# A minibinder interface on an anti-sigma factor antagonist

The surface covered by the binder was a largely helical patch on an anti-sigma factor antagonist from an Armatimonadota bacterium, where nonpolar side chains lay among small polar residues and charged ones. The binder was a 76-residue miniprotein with three helices. All structures and effects described here were computed, and none was confirmed by experiment.

Target sequence, possibly one domain of the protein: MTVKLRDATGVAVIEPEGRLDARTAGALRRRLKDLIEGGRHQIVADLRRVEFVDSVGLAALVSGLKLARTHAGDLRLAALQDPVRMIFEITRLYRTFDIHEDPADAVEAFARSMAPRPHAAGVQSVARA

Starting binder: SLERELERLRRKLERALETSDDPEEYAEILAQFLLVFFARLSSSSGGSSEYVERKFRQDRETIREVVRNRERRRSQ

Computed backbone of the complex, before any changes:
Amino acid sequence: MTVKLRDATGVAVIEPEGRLDARTAGALRRRLKDLIEGGRHQIVADLRRVEFVDSVGLAALVSGLKLARTHAGDLRLAALQDPVRMIFEITRLYRTFDIHEDPADAVEAFARSMAPRPHAAGVQSVARA
Amino acid sequence: SLERELERLRRKLERALETSDDPEEYAEILAQFLLVFFARLSSSSGGSSEYVERKFRQDRETIREVVRNRERRRSQ
């Protein structure tokens, strides 16, 4: 899987395409890990060209989300095609991710949320250090 | 039953989302959940993907009734 990266006002936008499945999930996880550990904690995955997602692909997205939140960031999704959106509804992952119709909206949402976000007392799970 | 198994797997999935740091474990639970979910839809007979999507959107907590999935009917 090829993962294009572009920068939009300090937000990393990745553009995976085709299938997000067992053959491609590893590359996506490594790309997200590299971005986050390299300092890019605000990430939008533009899924406009993703036609298929299976359980391994979903888990890779969830893993990236948790890692980003550990670094006080987020992984937001945009432009889900109908079959992919249905999977997010069935699994209720639409409640876990911030999902936008247009990647520009997801980028804008990061700008609005630049204010500090308090976390619960005591660092827990993967929220942040 | 498939309904009871689906409910069990949904609770397991929600717990794993909160507590698991193993992506492969999470993927395995997701796979089981989706398999049972679509098996139940196939047993409802006759439905199409578009029909399933519409019904799911109308009743997100309860989709067992009248839901059909033609592609899943190929089974296997």
């Amino acid at each position: 899987m090829t993962v294009k990266l572009r920068d939009a006002t300090g937000v990393a936008v990745i553009e995976p395409e085709g299938r997000l499945d067992a053959r491609t999930a590893g590359a996506l996880r490594r790309r997200l890990k590299d971005l986050i550990e390299g300092g890019r904690h605000q990430i939008v995955a533009d899924l406009r060209r993703v036609e298929f997602v299976d359980s391994v692909g979903l888990a890779a997205l969830v893993s990236g989300l948790k890692l980003a939140r550990t670094h006080a960031g987020d992984l937001r999704l945009a432009a889900l095609q109908d079959p992919v959106r249905m999977i997010f509804e069935i699994t209720r992952l639409y409640r876990t991710f911030d999902i936008h119709e247009d990647p520009a909206d997801a980028v804008e949402a990061f700008a609005r949320s630049m204010a500090p976000r308090p976390h619960a007392a005591g660092v827990q799970s993967v929220a942040r250090a | 039953s498939l309904e009871r198994e689906l409910e069990r797997l949904r609770r397991k999935l929600e717990r794993a989302l909160e507590t698991s740091d193993d992506p492969e474990e999470y993927a395995e639970i997701l796979a089981q959940f989706l398999l049972v979910f679509f098996a139940r839809l196939s047993s409802s007979s006759g439905g199409s993907s578009e029909y399933v999507e519409r019904k799911f959107r109308q009743d997100r907590e309860t989709i067992r009734e009248v839901v059909r999935n033609r592609e899943r009917r190929r089974s296997q």

Every mutation was made in the binder, and each trial was built on and compared with the best design so far.

## The first two helices and their surroundings

Trial 1 introduced p.Pro23Leu/p.Ala31Asn/p.Phe38Tyr into helix 2. Pro23 had rested against target Arg29 and Ser63, Ala31 had grazed target Ser55, and Phe38 had packed on target Ile87 and Ile90. Predicted affinity was lower, and the starting design stayed. Leu23 traded target Ser63 for Ala59, Asn31 added nothing, and Tyr38 had no lasting contact. Losing the ring's packing against the isoleucines was a plausible cost.

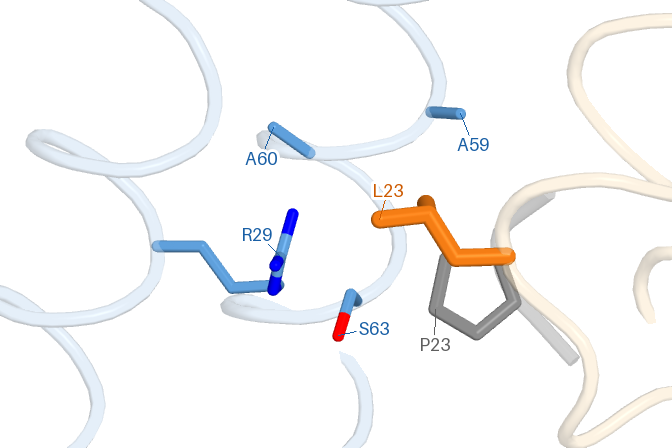
The p.Pro23Leu mutation beside target Arg29, Ala59 and Ser63, with the old side chain gray, the new one orange and target residues blue. Here and below, any dashes link polar atoms that lie close in one sampled model; the text goes by what most predictions agree on, which may be fewer bonds.

Trial 2 made p.Leu13Asn/p.Ala16Asp/p.Arg60Tyr. Ala16 had brushed target Lys66, while Leu13 and Arg60 had no stable partner on the target. The combination was computed to be strongly unfavorable and was dropped. The complex could not be modelled with confidence, so no new contacts could be assigned. Asparagine and aspartate both favor helices poorly and may have destabilized helix 1.

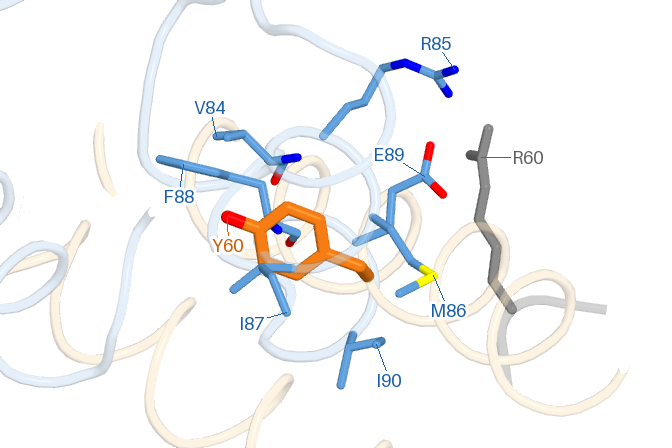
The p.Arg60Tyr mutation, with the variant laid onto the earlier pose, shown with target Met86, Ile87 and Ile90.

Trial 3 combined p.Leu17Ile/p.Arg54Asp/p.Gln58Ser. Leu17, in helix 1, had packed on target Thr96 and hydrogen-bonded through its backbone to target Lys66; Arg54 and Gln58, in helix 3, had no steady contacts. Predicted affinity was higher, and all three mutations were carried forward. The pose shifted, and Ile17 kept the backbone bond while packing on target Val62. Binder Asp54 formed a salt bridge with target Arg19, Ser58 hydrogen-bonded to target Asp54, and both packed on target Phe52. Elsewhere, binder Glu7 and Asp21 paired with target Arg92 and Lys66, respectively, and binder Leu13 reached target Leu93. Shorter side chains and a complementary charge probably let helix 3 settle against the target, although no mutation was isolated.

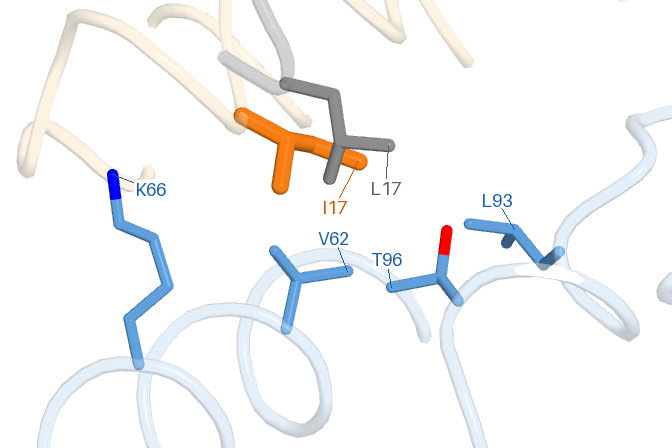
The p.Leu17Ile mutation among target Val62, Lys66, Leu93 and Thr96.

In trial 4, p.Pro23Val/p.Phe37Tyr/p.Lys55His replaced a proline that now only skimmed target Ala59 and Ser63, a phenylalanine on target Ile90, and a lysine that packed on target Phe52 and bonded to the backbone of target Val53. The set was computed to be favorable and became the best design so far. Val23 packed on target Arg29, Ala59 and Ser63, while Tyr37 stayed on target Ile90. His55 preserved the lysine's contacts and added target Asp54. Closer packing at positions 23 and 55 may have contributed.

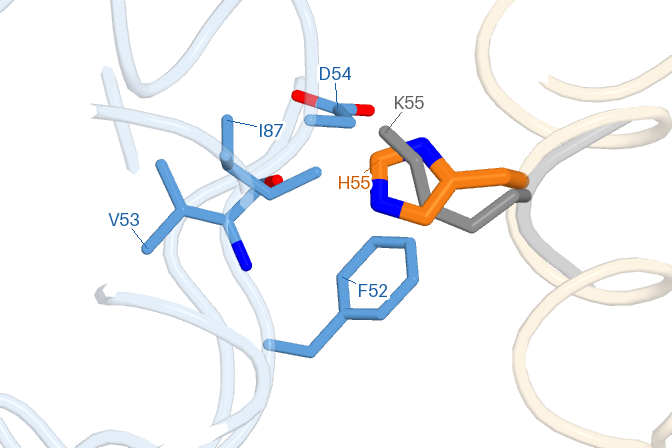
The p.Lys55His mutation beside target Phe52, Val53, Asp54 and Ile87.

Trial 5 tested p.Glu7Lys/p.Ile17Val/p.Tyr51Lys. Glu7 had paired with target Arg92, Ile17 had packed on target Val62, and Tyr51 had lain on target Phe52 and Pro83, bonding to the proline's backbone. Predicted affinity was much lower, and none was retained. Neither lysine held a contact, Val17 kept only its backbone bond to target Lys66, and binder Asp54 lost target Arg19. Binder Glu14 took over the bridge to target Arg92, so the lost aromatic and aliphatic packing seemed the likelier cause.

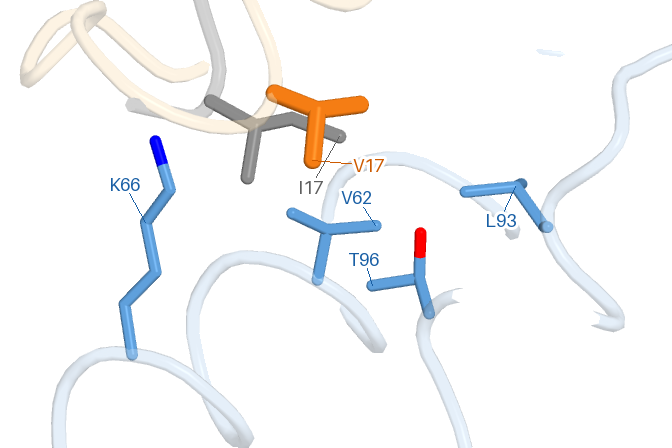
The p.Ile17Val mutation among target Val62, Lys66, Leu93 and Thr96.

Trial 6 applied p.Ile17Gln/p.Tyr26Trp/p.Tyr37Met. Ile17 and Tyr26 had shared target Val62 and Lys66, Tyr26 had also covered target Ala59, and Tyr37 had rested on target Ile90. This variant was set aside as strongly unfavorable in the computation. Gln17 exchanged its packing for a hydrogen bond to target Thr96, Trp26 reached target Leu93 but lost the tyrosine's bond to Lys66, and Met37 remained on target Ile90. A polar side chain at position 17 may have been a poor substitute for nonpolar packing.

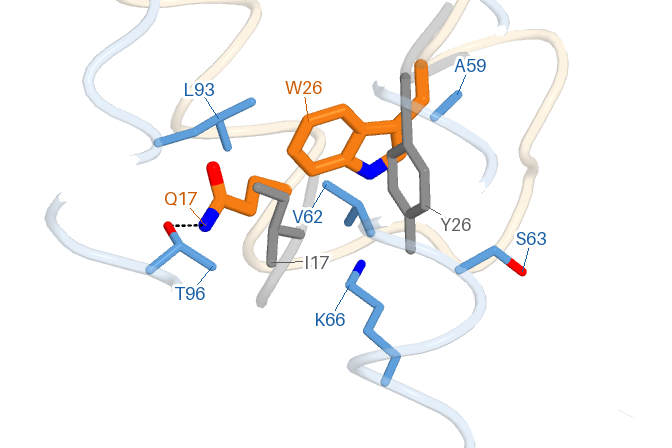
The p.Tyr26Trp and p.Ile17Gln mutations near target Ala59, Val62, Lys66, Leu93 and Thr96.

## The target loop at Asp54 and the adjoining helix

Trial 7 made a single mutation in helix 3, p.Asp59Asn. The aspartate had hydrogen-bonded to the side chain and backbone of target Ser55 while lying close to the negative charge of target Asp54. Predicted affinity was higher, and Asn59 was adopted. The amide kept the bonding to the serine, while binder Tyr51 gained target Met86 and His55 moved from target Asp54 to Ile87. Asparagine has nearly the shape of aspartate without its charge, so it most likely relieved repulsion at no cost in hydrogen bonding.

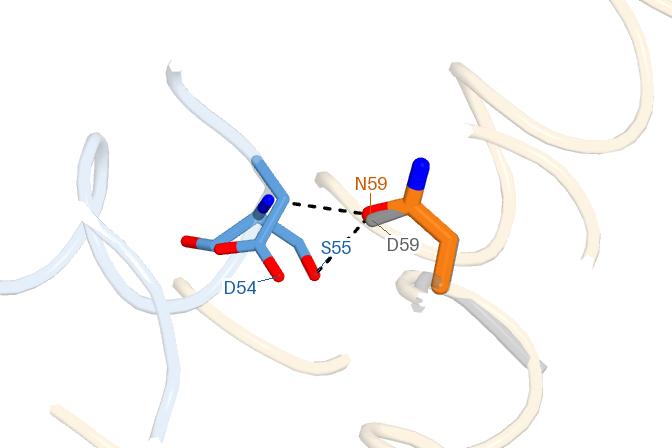
The p.Asp59Asn mutation beside target Asp54 and Ser55.

Trial 8 brought together p.Tyr26Ile/p.Ala27Gln/p.Glu53Arg. Tyr26 had packed on target Ala59 and Val62, Ala27 had lightly touched target Ser55, Val56 and Ala59, and Glu53 had no regular partner. The result was computed to be unfavorable and was not kept. Gln27 packed on target Val56 and Ala59, and Arg53 stayed unengaged. Ile26 no longer reached target Val62, and binder Val23 lost target Ser63, suggesting poorer coverage of this target helix.

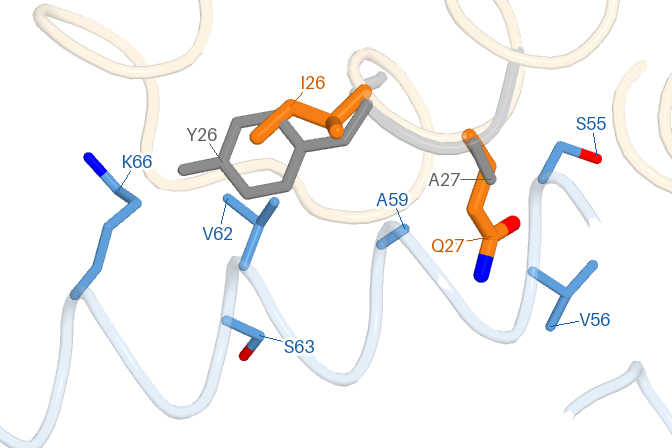
The p.Tyr26Ile and p.Ala27Gln mutations facing target Ser55, Val56, Ala59 and Val62.

Trial 9 comprised p.Ile17Leu/p.Tyr37Ile/p.His55Trp, whose original residues had packed on target Val62, on Ile90, and on Phe52 and Ile87, respectively. Predicted affinity fell far below that of the best design so far, which stood. Leu17 turned from target Val62 to Thr96, Ile37 stayed on target Ile90, and Trp55 traded target Ile87 for Asp54. Binder Phe38 and Tyr51 both lost target Met86, so the bulky indole may have disturbed nearby packing. As with valine and glutamine, replacing Ile17 also forfeited target Val62.

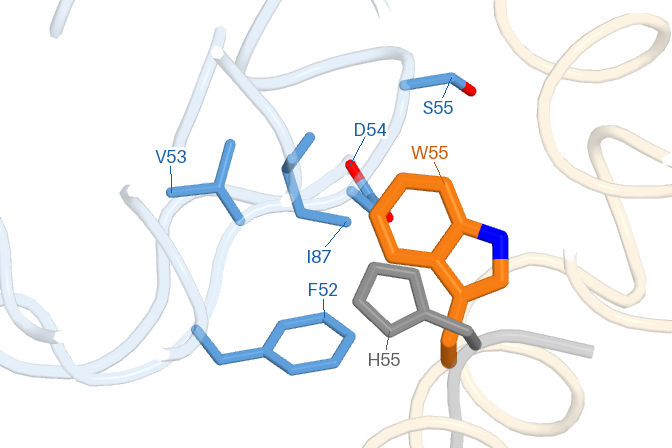
The p.His55Trp mutation beside target Phe52, Asp54 and Ile87.

In trial 10, p.Arg70Leu altered a helix 3 residue with no sustained target contact. Predicted affinity was lower, so the arginine stayed. The leucine made no contact either, leaving the result unexplained by the interface.

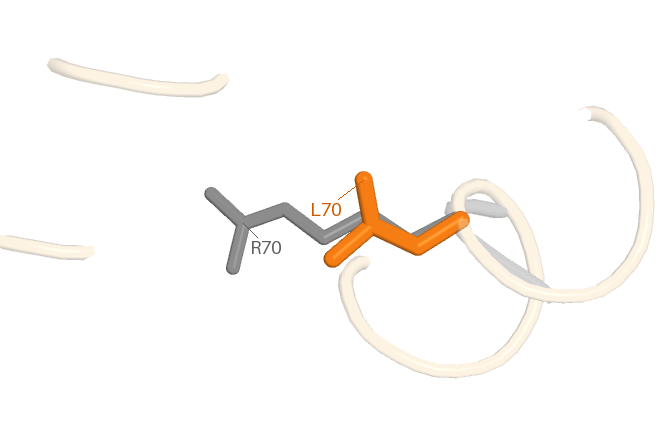
The p.Arg70Leu mutation, with no target residue near enough to be drawn.

Trial 11 examined p.Val23Thr/p.Leu30Tyr/p.Asn59Ile. Val23 had packed on target Arg29, Ala59 and Ser63, Leu30 had sat among target Ser55, Leu58, Ala59 and Thr91, and Asn59 had bonded to target Ser55. The mutations were computed to be highly unfavorable and were discarded. Thr23 hydrogen-bonded to target Ser63, and Tyr30 extended to target Val62 and Leu93. Ile59, however, made no steady contact, and binder Thr62 also lost its bond to target Ser55. The broader packing apparently did not offset the loss of helix 3's bonds to that serine, and the larger ring may itself have crowded the site.

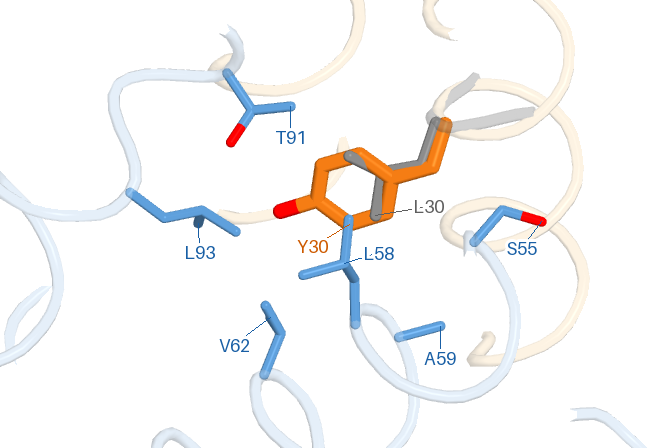
The p.Leu30Tyr mutation among target Ser55, Leu58, Ala59, Val62, Thr91 and Leu93.

## The flanks at target Ile90 and Pro83, and the groups between

Trial 12 introduced p.Glu14Arg/p.Ser20Lys/p.Phe33Thr. Glu14 had been unengaged, the loop residue Ser20 had bonded through its backbone to target Lys66, and Phe33 had packed on target Ile90 and Thr91. Predicted affinity was essentially unchanged, and the best design so far remained. Arg14 found no partner, Lys20 kept the backbone bond, and Thr33 touched only target Thr91. Binder Leu34 moved onto target Ile90 and Thr91, perhaps compensating for the missing ring. The salt bridges of binder Glu7 and Asp21 disappeared without evident net cost.

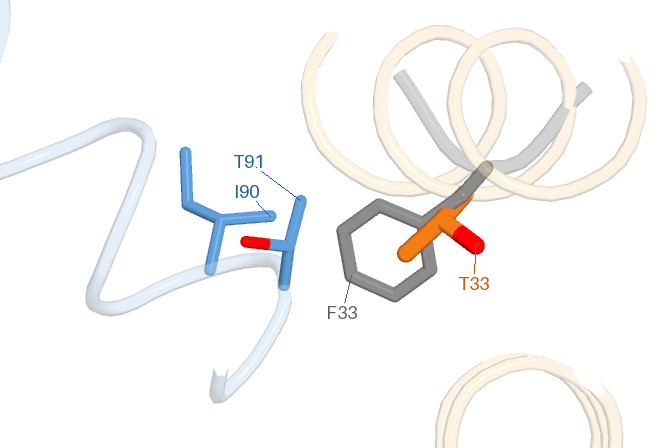
The p.Phe33Thr mutation beside target Ile90 and Thr91.

Trial 13 made p.Ala27Asn/p.Asp54Val/p.Ser58Phe. Ala27 had only brushed the target, binder Asp54 had paired with target Arg19, and Ser58 had bonded to target Asp54; the latter two had also packed on target Phe52. The variant was computed to be unfavorable and went no further. Asn27 bonded to target Ser55 and packed on Val56, but Val54 was disengaged and Phe58 merely grazed target Pro83, which binder Tyr51 lost. Nonpolar replacements seemed unable to hold helix 3 against these charged target loops.

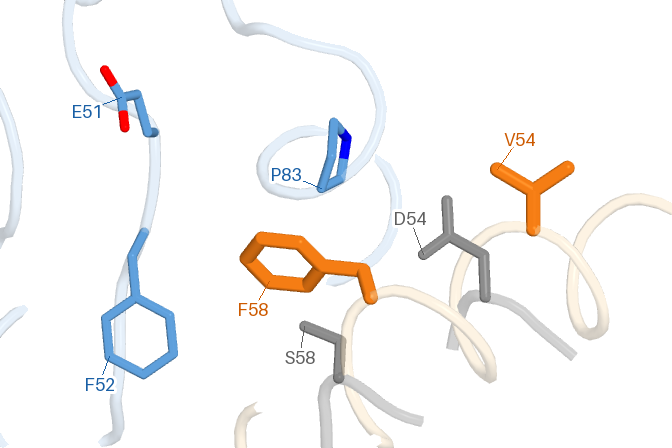
The p.Ser58Phe and p.Asp54Val mutations near target Glu51, Phe52 and Pro83, with the old binder laid onto the new pose.

Trial 14 combined p.Ala27Asn/p.Phe33Tyr/p.Thr62Tyr. Ala27 had skimmed target Ser55, Val56 and Ala59, Phe33 had covered target Ile90 and Thr91, and Thr62 had bonded to target Ser55 while packing on Val56. Predicted affinity was far lower, and the set was rejected. Asn27 again bonded to target Ser55, and Tyr33 gained a bond to the backbone of target Ile90 as binder Arg10 lost its own. Tyr62 stayed on target Val56 but gave up the serine bond. That loss, or crowding by larger residues, may have outweighed the gains.

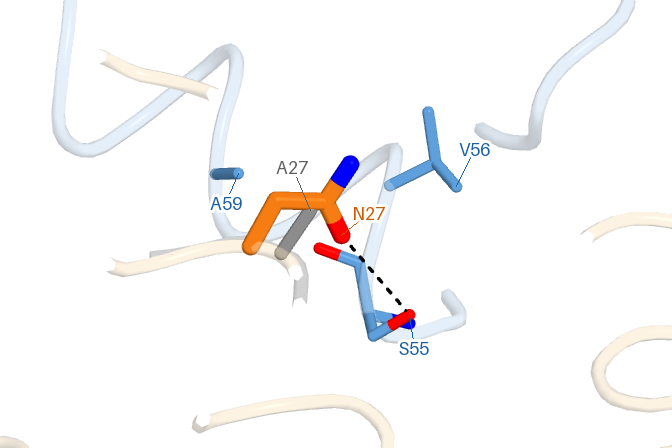
The p.Ala27Asn mutation facing target Ser55, Val56 and Ala59.

Trial 15 tested p.Ser20Lys/p.Phe33Val/p.Tyr51Phe. Ser20 had made its backbone bond to target Lys66, Phe33 had packed on target Ile90 and Thr91, and Tyr51 had covered target Pro83 and Met86 while bonding to the proline's backbone. The effect was computed to be roughly neutral, and the mutations were not adopted. Lys20 and Val33 kept their predecessors' contacts, and Phe51 kept the packing without the hydrogen bond. Together with trial 5, this suggested that the ring at position 51 mattered more than its hydroxyl.

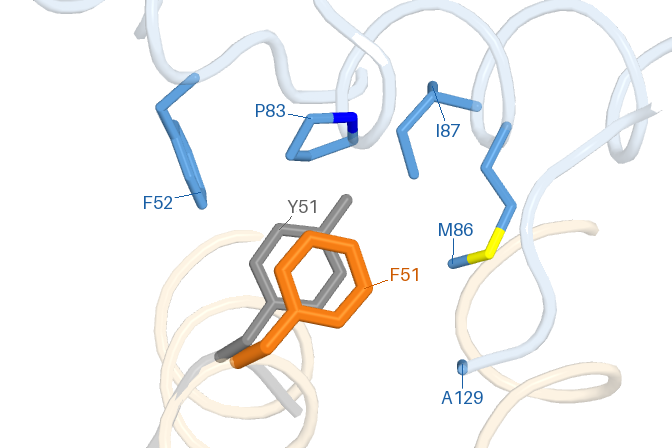
The p.Tyr51Phe mutation beside target Phe52, Pro83, Met86 and Ile87.

In trial 16, p.Arg10Leu replaced a helix 1 arginine that bonded to the backbone of target Ile90 and packed against the like-charged target Arg92. Predicted affinity stayed about the same, and Arg10 was retained. Leu10 packed on target Thr91 and Arg92, so new packing and reduced repulsion may have balanced the lost bond.

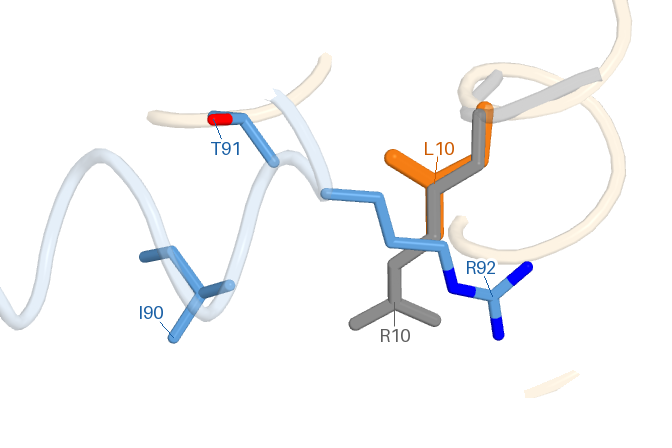
The p.Arg10Leu mutation near target Ile90, Thr91 and Arg92.

Trial 17 made p.Thr62Leu alone, at the threonine that bonded to target Ser55 and packed on target Val56. The mutation was computed to be strongly unfavorable and was not kept. Leu62 only just touched either residue. Like tyrosine, leucine failed to preserve the serine bond, implying that this site needed a compact hydrogen-bonding side chain.

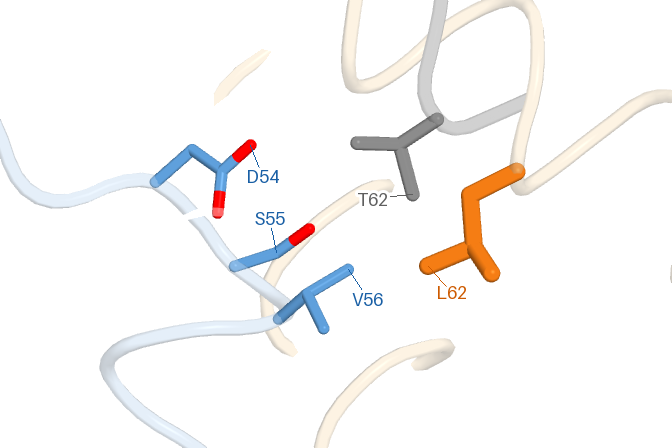
The p.Thr62Leu mutation beside target Asp54, Ser55 and Val56.

## The interface as a whole

The best design overall came from trial 7 and carried p.Leu17Ile/p.Pro23Val/p.Phe37Tyr/p.Arg54Asp/p.Lys55His/p.Gln58Ser/p.Asp59Asn. Its interface was modelled with confidence, and its predicted affinity was much higher than that of the starting binder.

Final binder: SLERELERLRRKLERAIETSDDVEEYAEILAQFLLVYFARLSSSSGGSSEYVEDHFRSNRETIREVVRNRERRRSQ

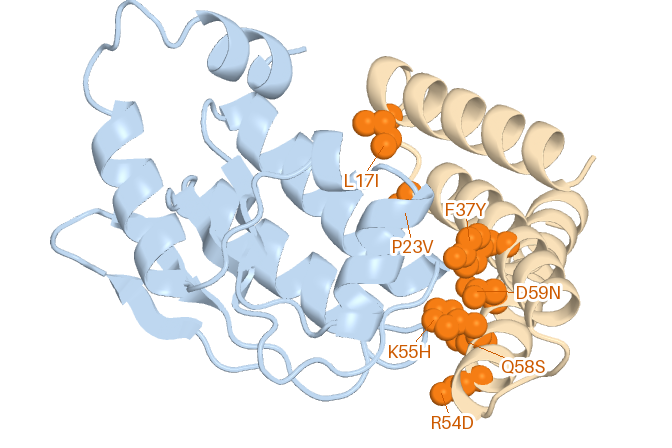
The whole final complex, with the target pale blue, the binder pale orange and the side chains that differ from the start as orange spheres.

The predictions most clearly favored small, neutral hydrogen-bonding residues facing target Ser55, namely Asn59 and Thr62, each supported by a single-mutation trial. Evidence from combined mutations also favored an acid at binder position 54 for target Arg19, a small polar residue at 58 for target Asp54, and histidine at 55 against target Phe52.

Nonpolar packing carried much of the remaining interface. The favored designs placed Ile17, Val23, Tyr26 and Leu30 along the target helix bearing Ala59 and Val62, and aromatic rings at binder positions 37, 38 and 51 over the target stretch from Pro83 to Ile90. Binder positions 10 and 20 appeared tolerant, position 33 accepted smaller residues, and the salt bridges of Glu7 and Asp21 seemed dispensable.

The predictions argued against a negative charge at binder position 59 and larger side chains at 62. Less certainly, they disfavored added bulk at 27, 30, 55 and 58, and helix-weakening polar residues at 13 and 16. Extra contacts did not by themselves raise predicted affinity, particularly when they came at the expense of the polar contacts made by helix 3.